# Minibinder for a Cro/CI family transcriptional regulator from Candidatus Colimorpha enterica

Target sequence: MKVTTVTSRQRLAENLRNYRKKEKISREELAFRCGISARQLADIETCKCSTTIDTVDRLSEGTGIDPCELLK

Starting binder: MSELLRQLKRVVERVERERIPKGNLNPVLREIRQLKGEAARFLFFVVDAAYDSDSPEELDRRLDRVFRRHPEYRGEEREIRRLAKRLFRSVNQ

Folding the sequences together gives this model.
């Protein structure tokens, strides 16, 4: 059995921050691309809330990154 | 009335007519994303500011940032803020 100290929230947050850094876009622009509010995106990027599977799909659509890669 | 203002007014009137609560605005944001042109992006940011704000003062601060990043729309700033405030009141009833 594998034990990890990095949570799925932390993985998702880091991957989204890295995407924004790579693309050189604002949080508002990524929120627009994903079709979620900028507040919701900020909460995800700072690990302040759990994220539904449907929201991960929206993030995948907006970034072009497969859901499993967003959580890796 | 500019196309941006027409679109914003349409959104506000729809939200009011359908009594859309704050928690149901993400579908509205997604519909705005489907509109063509740079006006759609600006419209999204204005509606999002109203959605994300917990007070009129916070809305003003969020809109200040939107206009700073998109100065091309300052010519209509007063009317845009009026409509955004109307939207804010509707979703927080």
């Amino acid at each position: 059995m594998k034990v990890t100290t990095v949570t799925s929230r932390q993985r998702l947050a880091e991957n989204l921050r890295n995407y924004r850094k790579k693309e050189k876009i604002s949080r508002e622009e990524l929120a627009f691309r994903c079709g979620i509010s900028a507040r919701q995106l900020a909460d995800i990027e700072t690990c302040k809330c759990s994220t539904t599977i449907d929201t991960v799909d929206r993030l995948s659509e907006g970034t072009g990154i497969d859901p499993c890669e967003l959580l890796k | 009335m500019s196309e941006l203002l027409r679109q914003l007014k349409r959104v506000v009137e729809r939200v009011e007519r359908e009594r859309i609560p704050k928690g149901n605005l993400n579908p509205v944001l997604r519909e705005i994303r489907q509109l063509k042109g740079e006006a759609a992006r600006f419209l999204f940011f204005v509606v999002d500011a109203a959605y994300d704000s917990d007070s009129p003062e916070e809305l003003d601060r969020r809109l200040d940032r939107v206009f700073r990043r998109h100065p091309e729309y300052r010519g209509e700033e007063r009317e845009i803020r009026r409509l955004a405030k109307r939207l804010f009141r509707s979703v927080n009833q």

All structures and binding outcomes here came from computation, and none was measured.

## Contacts with target Arg39, Phe32 and Glu29

The first mutant, p.Asp54Arg, replaced a binder loop residue that formed a salt bridge with target Arg39. If tested, it would be expected to come out level with its parent, the starting design, which was kept. The swap put like charges side by side, so the bridge apparently contributed little.

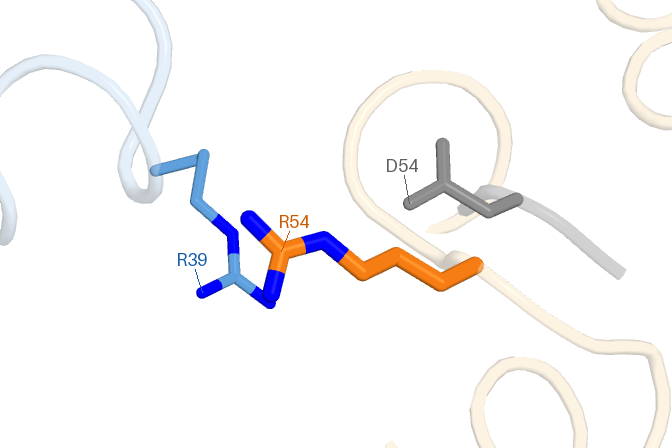
Close-up of p.Asp54Arg near target Arg39, with the old side chain gray, the new one orange and target residues blue. Here and below, any dashes link polar atoms that lie close in one sampled model; the text counts only contacts that most of the models share.

In p.Arg33Phe + p.Asp54Asn, the same loop position changed along with binder Arg33 in helix 2, which lay against target Phe32, Arg33 and Gly35 and hydrogen-bonded to the target Arg33 backbone. The pair was predicted to reduce affinity and was dropped. No reliable pose emerged. Since position 54 had tolerated a charge reversal, the rigid ring at 33 was the likelier cause.

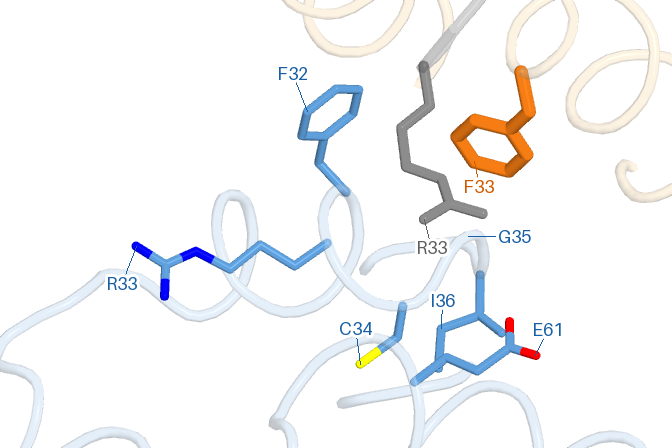
Close-up of p.Arg33Phe with target Phe32 through Ile36 and Glu61.

Next, p.Phe45Tyr + p.Pro56Leu altered a helix 3 ring resting on target Glu28, Glu29 and Phe32, and a helix 4 proline without steady target contact. With both introduced, the binder became tighter in the model, and this mutant became the parent. Tyr45 left target Phe32 but hydrogen-bonded to Glu29, while Leu56 stayed off the interface. The hydroxyl may have suited the acidic patch, or removing proline may have steadied the helix; neither swap was tried alone.

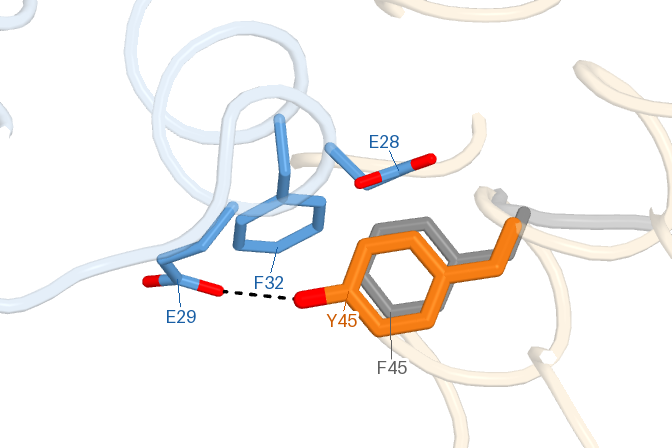
Close-up of p.Phe45Tyr with target Glu28, Glu29 and Phe32.

The mutant p.Arg41Met + p.Asp52Leu changed helix 3 at separate sites. Binder Arg41 had lain against target Phe32 and salt-bridged to Glu29; binder Asp52 had hydrogen-bonded to the backbone of target Ala38 and Arg39. The interface was predicted to bind far worse, and the parent stayed. There was no dependable pose to inspect, but greasy side chains could not have reproduced those polar contacts.

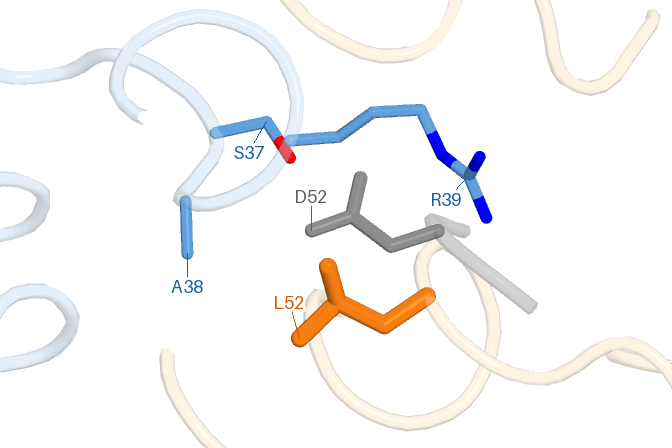
Close-up of p.Asp52Leu with target Ser37, Ala38 and Arg39.

The single swap p.Arg33Lys revisited the binder arginine lying along target Phe32 to Gly35. In a test, it would be expected to match the parent, and it was not carried forward. Lysine lost the backbone hydrogen bond but kept the packing, suggesting that a long, flexible cation was enough.

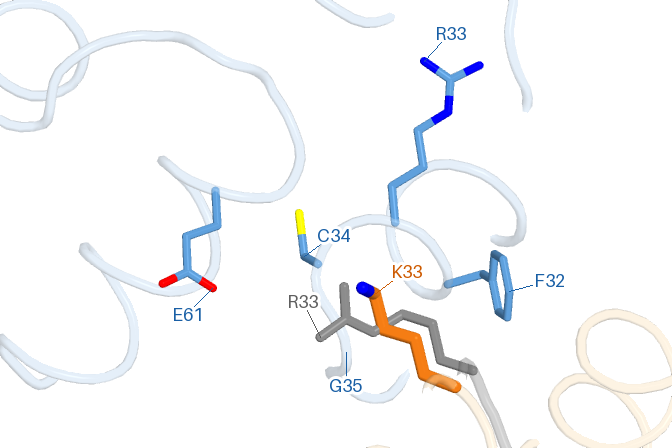
Close-up of p.Arg33Lys with target Phe32 through Gly35 and Glu61.

## Helices 3 and 4 and their flanking positions

In p.Asp52Leu + p.Arg69Leu, leucines replaced the binder aspartate that gripped the target Ala38–Arg39 backbone and a helix 4 arginine paired with target Glu28. Predicted affinity fell far below the parent's, and the mutant was discarded. The model could not place it with confidence. Both mutants containing Leu52 had now fared very badly, implicating the aspartate's hydrogen bonds without isolating them.

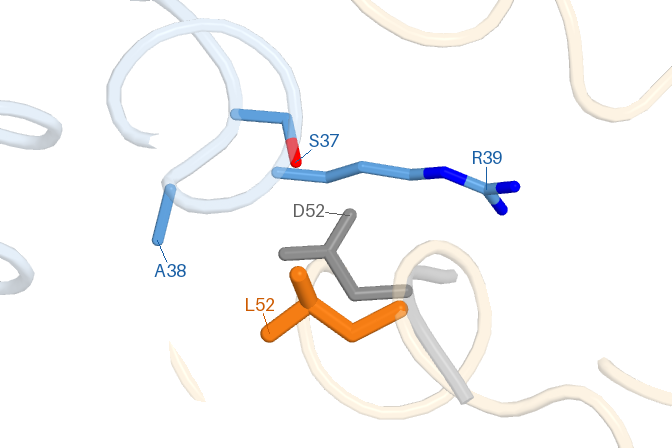
Close-up of p.Asp52Leu beside target Ser37 through Arg39.

The mutant p.Leu29Ser + p.Arg41Phe + p.Phe44Val changed binder Leu29, which sat on target Ser37; binder Arg41, which met target Glu29 and Phe32; and binder Phe44, which covered target Ala31 and Phe32. It became a much weaker binder in the prediction and was set aside. Its pose was uncertain. Shrinking hydrophobic side chains while removing a salt bridge plausibly undermined the central patch, though the blame could not be divided.

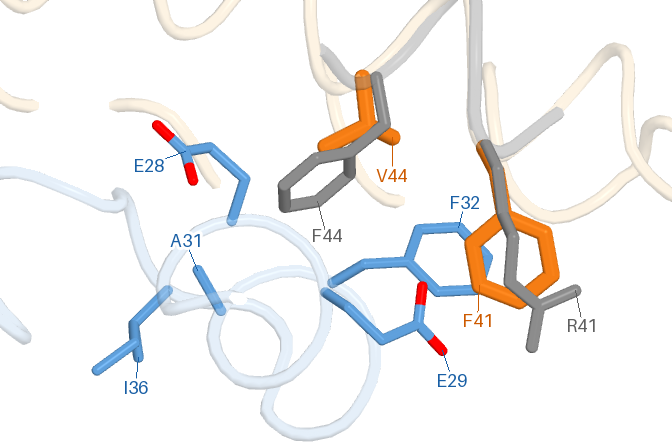
Close-up of p.Arg41Phe + p.Phe44Val, overlaid on the parent's pose, with target Glu28, Glu29, Ala31, Phe32 and Ile36.

With p.Ala40Phe + p.Arg65Phe, rings replaced a helix 3 alanine touching target Phe32 and a helix 4 arginine that only grazed target Glu28. The computed interface bound far worse, so the parent remained. No trustworthy pose was found. Position 40 may have lacked room, or an aromatic at 65 may have been a poor neighbour for the target's acid.

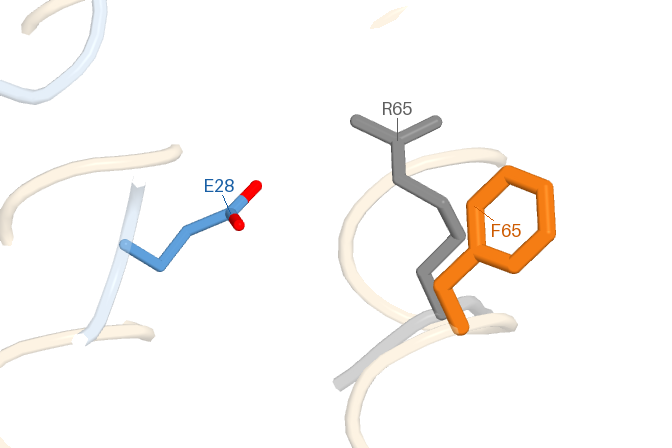
Close-up of p.Arg65Phe, overlaid on the parent's pose, with target Glu28.

The swap p.Arg69Asn removed the binder arginine salt-bridged to target Glu28. If tested, it should come out about even with the parent, according to the model, and it was not adopted. Asn69 made no steady contact, but binder Arg65 took up the bridge, which probably compensated. This also strengthened the case against Leu52 in the earlier pairing.

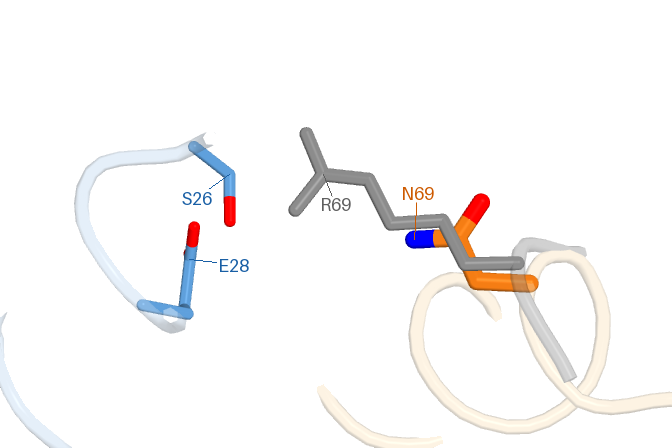
Close-up of p.Arg69Asn with target Ser26 and Glu28.

Next, p.Leu35Phe changed a binder loop residue with no lasting target contact. It was predicted to preserve affinity, and the parent was retained. The ring did not engage the target either, which probably explained the indifference.

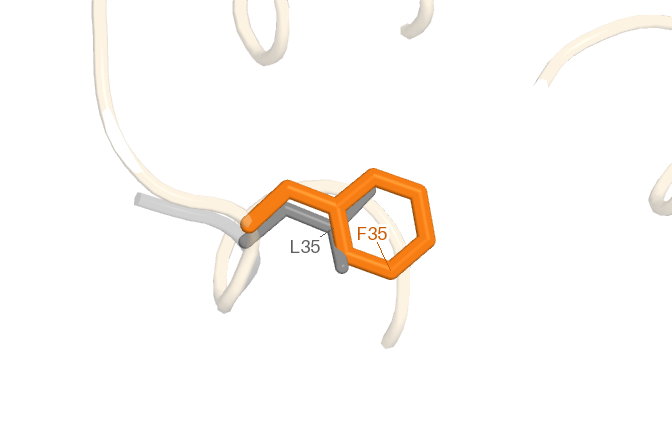
Close-up of p.Leu35Phe, with no target residue near enough to draw.

In p.Tyr45Lys, the binder gave up the tyrosine that rested on target Glu28 and Glu29 and hydrogen-bonded to the latter. The modelled binder became weaker, and Tyr45 stayed. Lysine formed a salt bridge with target Glu29 but packed only against Glu28. An exposed ion pair may have been a poor trade for the ring in this parent, since charged groups pay heavily to shed water.

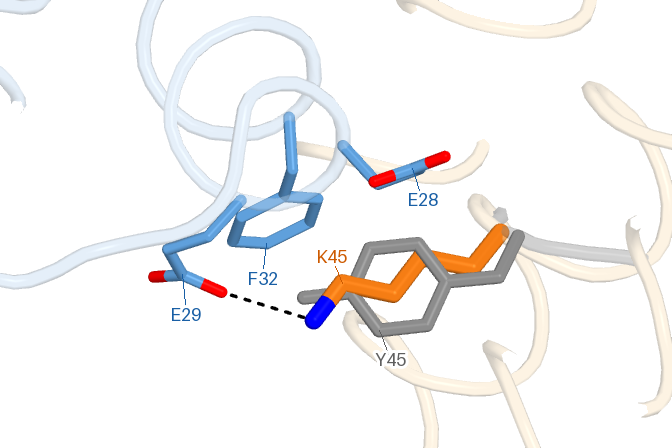
Close-up of p.Tyr45Lys with target Glu28, Glu29 and Phe32.

## Helix 2 and its preceding loop, facing target Gly35 and Arg58

The swap p.Asn26Tyr replaced a binder loop asparagine hydrogen-bonded to target Gln40 and the Ser37 backbone. The interface was predicted to bind worse, and the swap was dropped. Tyrosine packed on target Gly35 and Ile36 and bonded to the Gly35 backbone, but binder Leu29 and Arg30 lost their packing against the target. The larger side chain seemed to have displaced its neighbours.

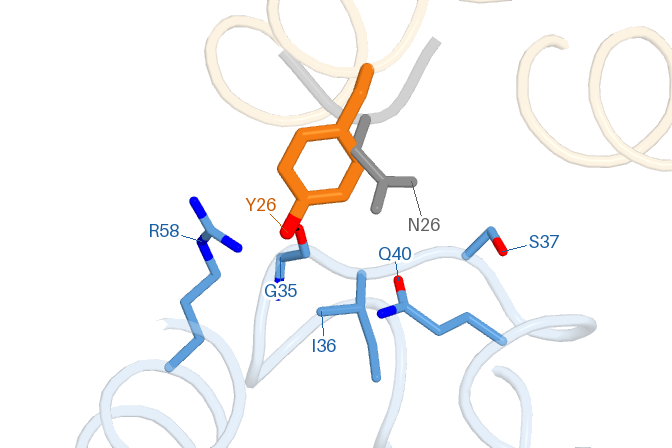
Close-up of p.Asn26Tyr with target Gly35, Ile36, Ser37, Gln40 and Arg58.

The mutant p.Asn26Asp + p.Arg33Lys + p.Asp54Arg changed that asparagine again, plus the binder residues facing target Phe32–Gly35 and Arg39. If tested, it would be expected to trail the parent, which was kept. Asp26 barely reached target Ser37 and Gln40, Lys33 stayed packed, and Arg54 faced a like charge. The latter swaps had each been neutral alone, casting suspicion on aspartate, which lacks asparagine's hydrogen-bond donor, though a combined effect was possible.

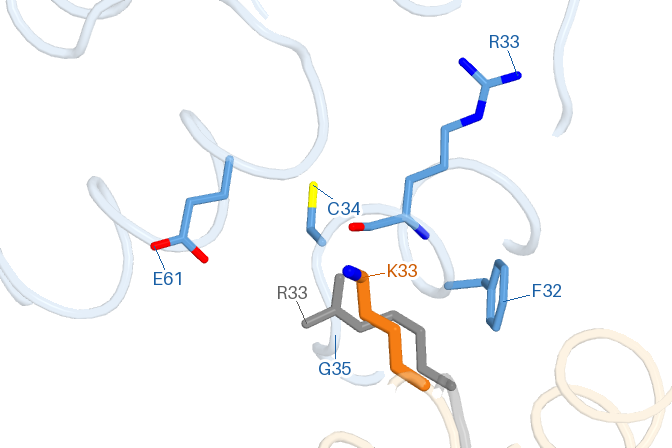
Close-up of p.Arg33Lys with target Phe32, Arg33, Cys34, Gly35 and Glu61.

In p.Arg33His + p.Arg69Gly, the binder lost the arginines lying along target Phe32–Gly35 and pairing with target Glu28. The combination was predicted to lower affinity and was not kept. His33 bonded to the target backbone but no longer packed on target Arg33, and Gly69 made no steady contact. Histidine may have been too short, or glycine may have loosened helix 4.

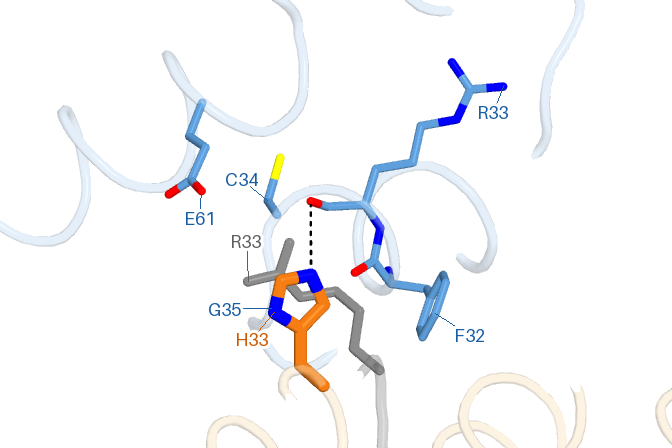
Close-up of p.Arg33His with target Phe32 through Gly35 and Glu61.

The swap p.Leu25Pro affected a binder loop residue with no steady hold on the target. Once it was introduced, the binder became tighter in the prediction, making this the new parent. Pro25 merely brushed target Ser37, while binder Asp52 exchanged a backbone hydrogen bond for a salt bridge with target Arg39. The contacts did not clearly explain the gain; proline may have stiffened the loop in a useful shape.

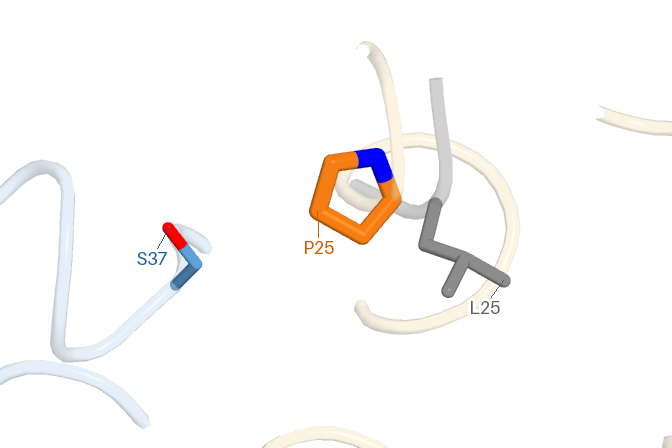
Close-up of p.Leu25Pro with target Ser37.

In p.Arg30Trp + p.Arg41Lys + p.Tyr45Asn, binder Arg30 had lain against target Gly35 and the like-charged Arg58, binder Arg41 against target Glu29 and Phe32, and binder Tyr45 against target Glu28 and Glu29. The interface was predicted to bind far better, and all three swaps were kept. Trp30 spread over target Cys34, Gly35, Arg58 and Glu61. Lys41 preserved the salt bridge, and Asn45 lost steady contact. The binder loop shifted, with Asn26 exchanging its earlier hydrogen bonds for one from its backbone to target Arg58. Replacing charge repulsion with a broad ring that can stack against arginine was the likeliest benefit, though no mutant isolated it.

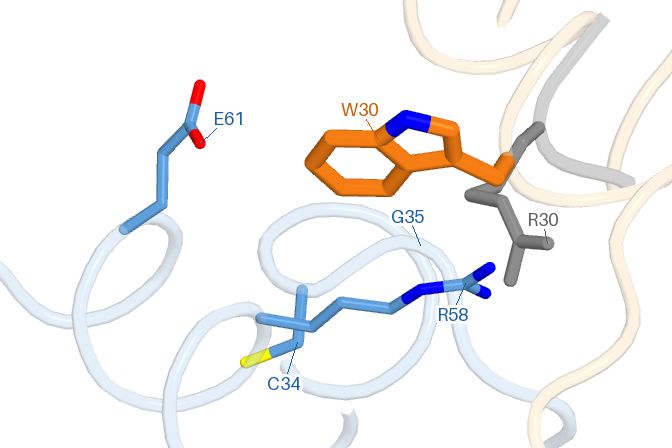
Close-up of p.Arg30Trp with target Cys34, Gly35, Arg58 and Glu61.

## The overall interface

That mutant was the best design, with a confidently modelled interface and predicted binding far better than the start's. Overall, it carried p.Leu25Pro + p.Arg30Trp + p.Arg41Lys + p.Phe45Asn + p.Pro56Leu.

Final binder: MSELLRQLKRVVERVERERIPKGNPNPVLWEIRQLKGEAAKFLFNVVDAAYDSDSLEELDRRLDRVFRRHPEYRGEEREIRRLAKRLFRSVNQ

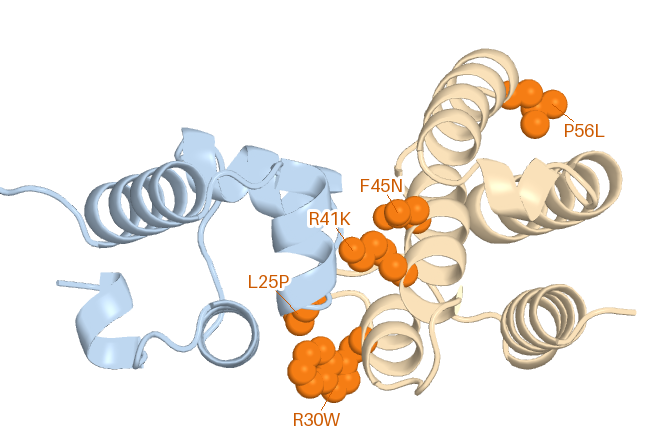
The final complex, with the target pale blue, the binder pale orange and side chains differing from the start as orange spheres.

The predictions favored hydrophobic cover from target Ala31 to Ser37, supplied by binder Phe44 and Leu29, with Trp30 extending it toward target Arg58. They favored long cations at binder 33, along target Phe32–Gly35, and at binder 41, beside target Glu29. Binder Asp52 appeared to anchor the target Arg39 backbone, and the binder loop did best with Pro25 and Asn26. Much of this evidence came from combined swaps.

Binder positions 35, 54 and 69 tolerated the single swaps tried, and direct contact from position 45 was dispensable in the final design. The predictions argued against tyrosine at binder 26 and lysine at 45. More tentatively, they disfavored aspartate at 26, rings at 33, 40 or 65, smaller side chains at 29 or 44, and hydrophobic replacements at 41 or 52.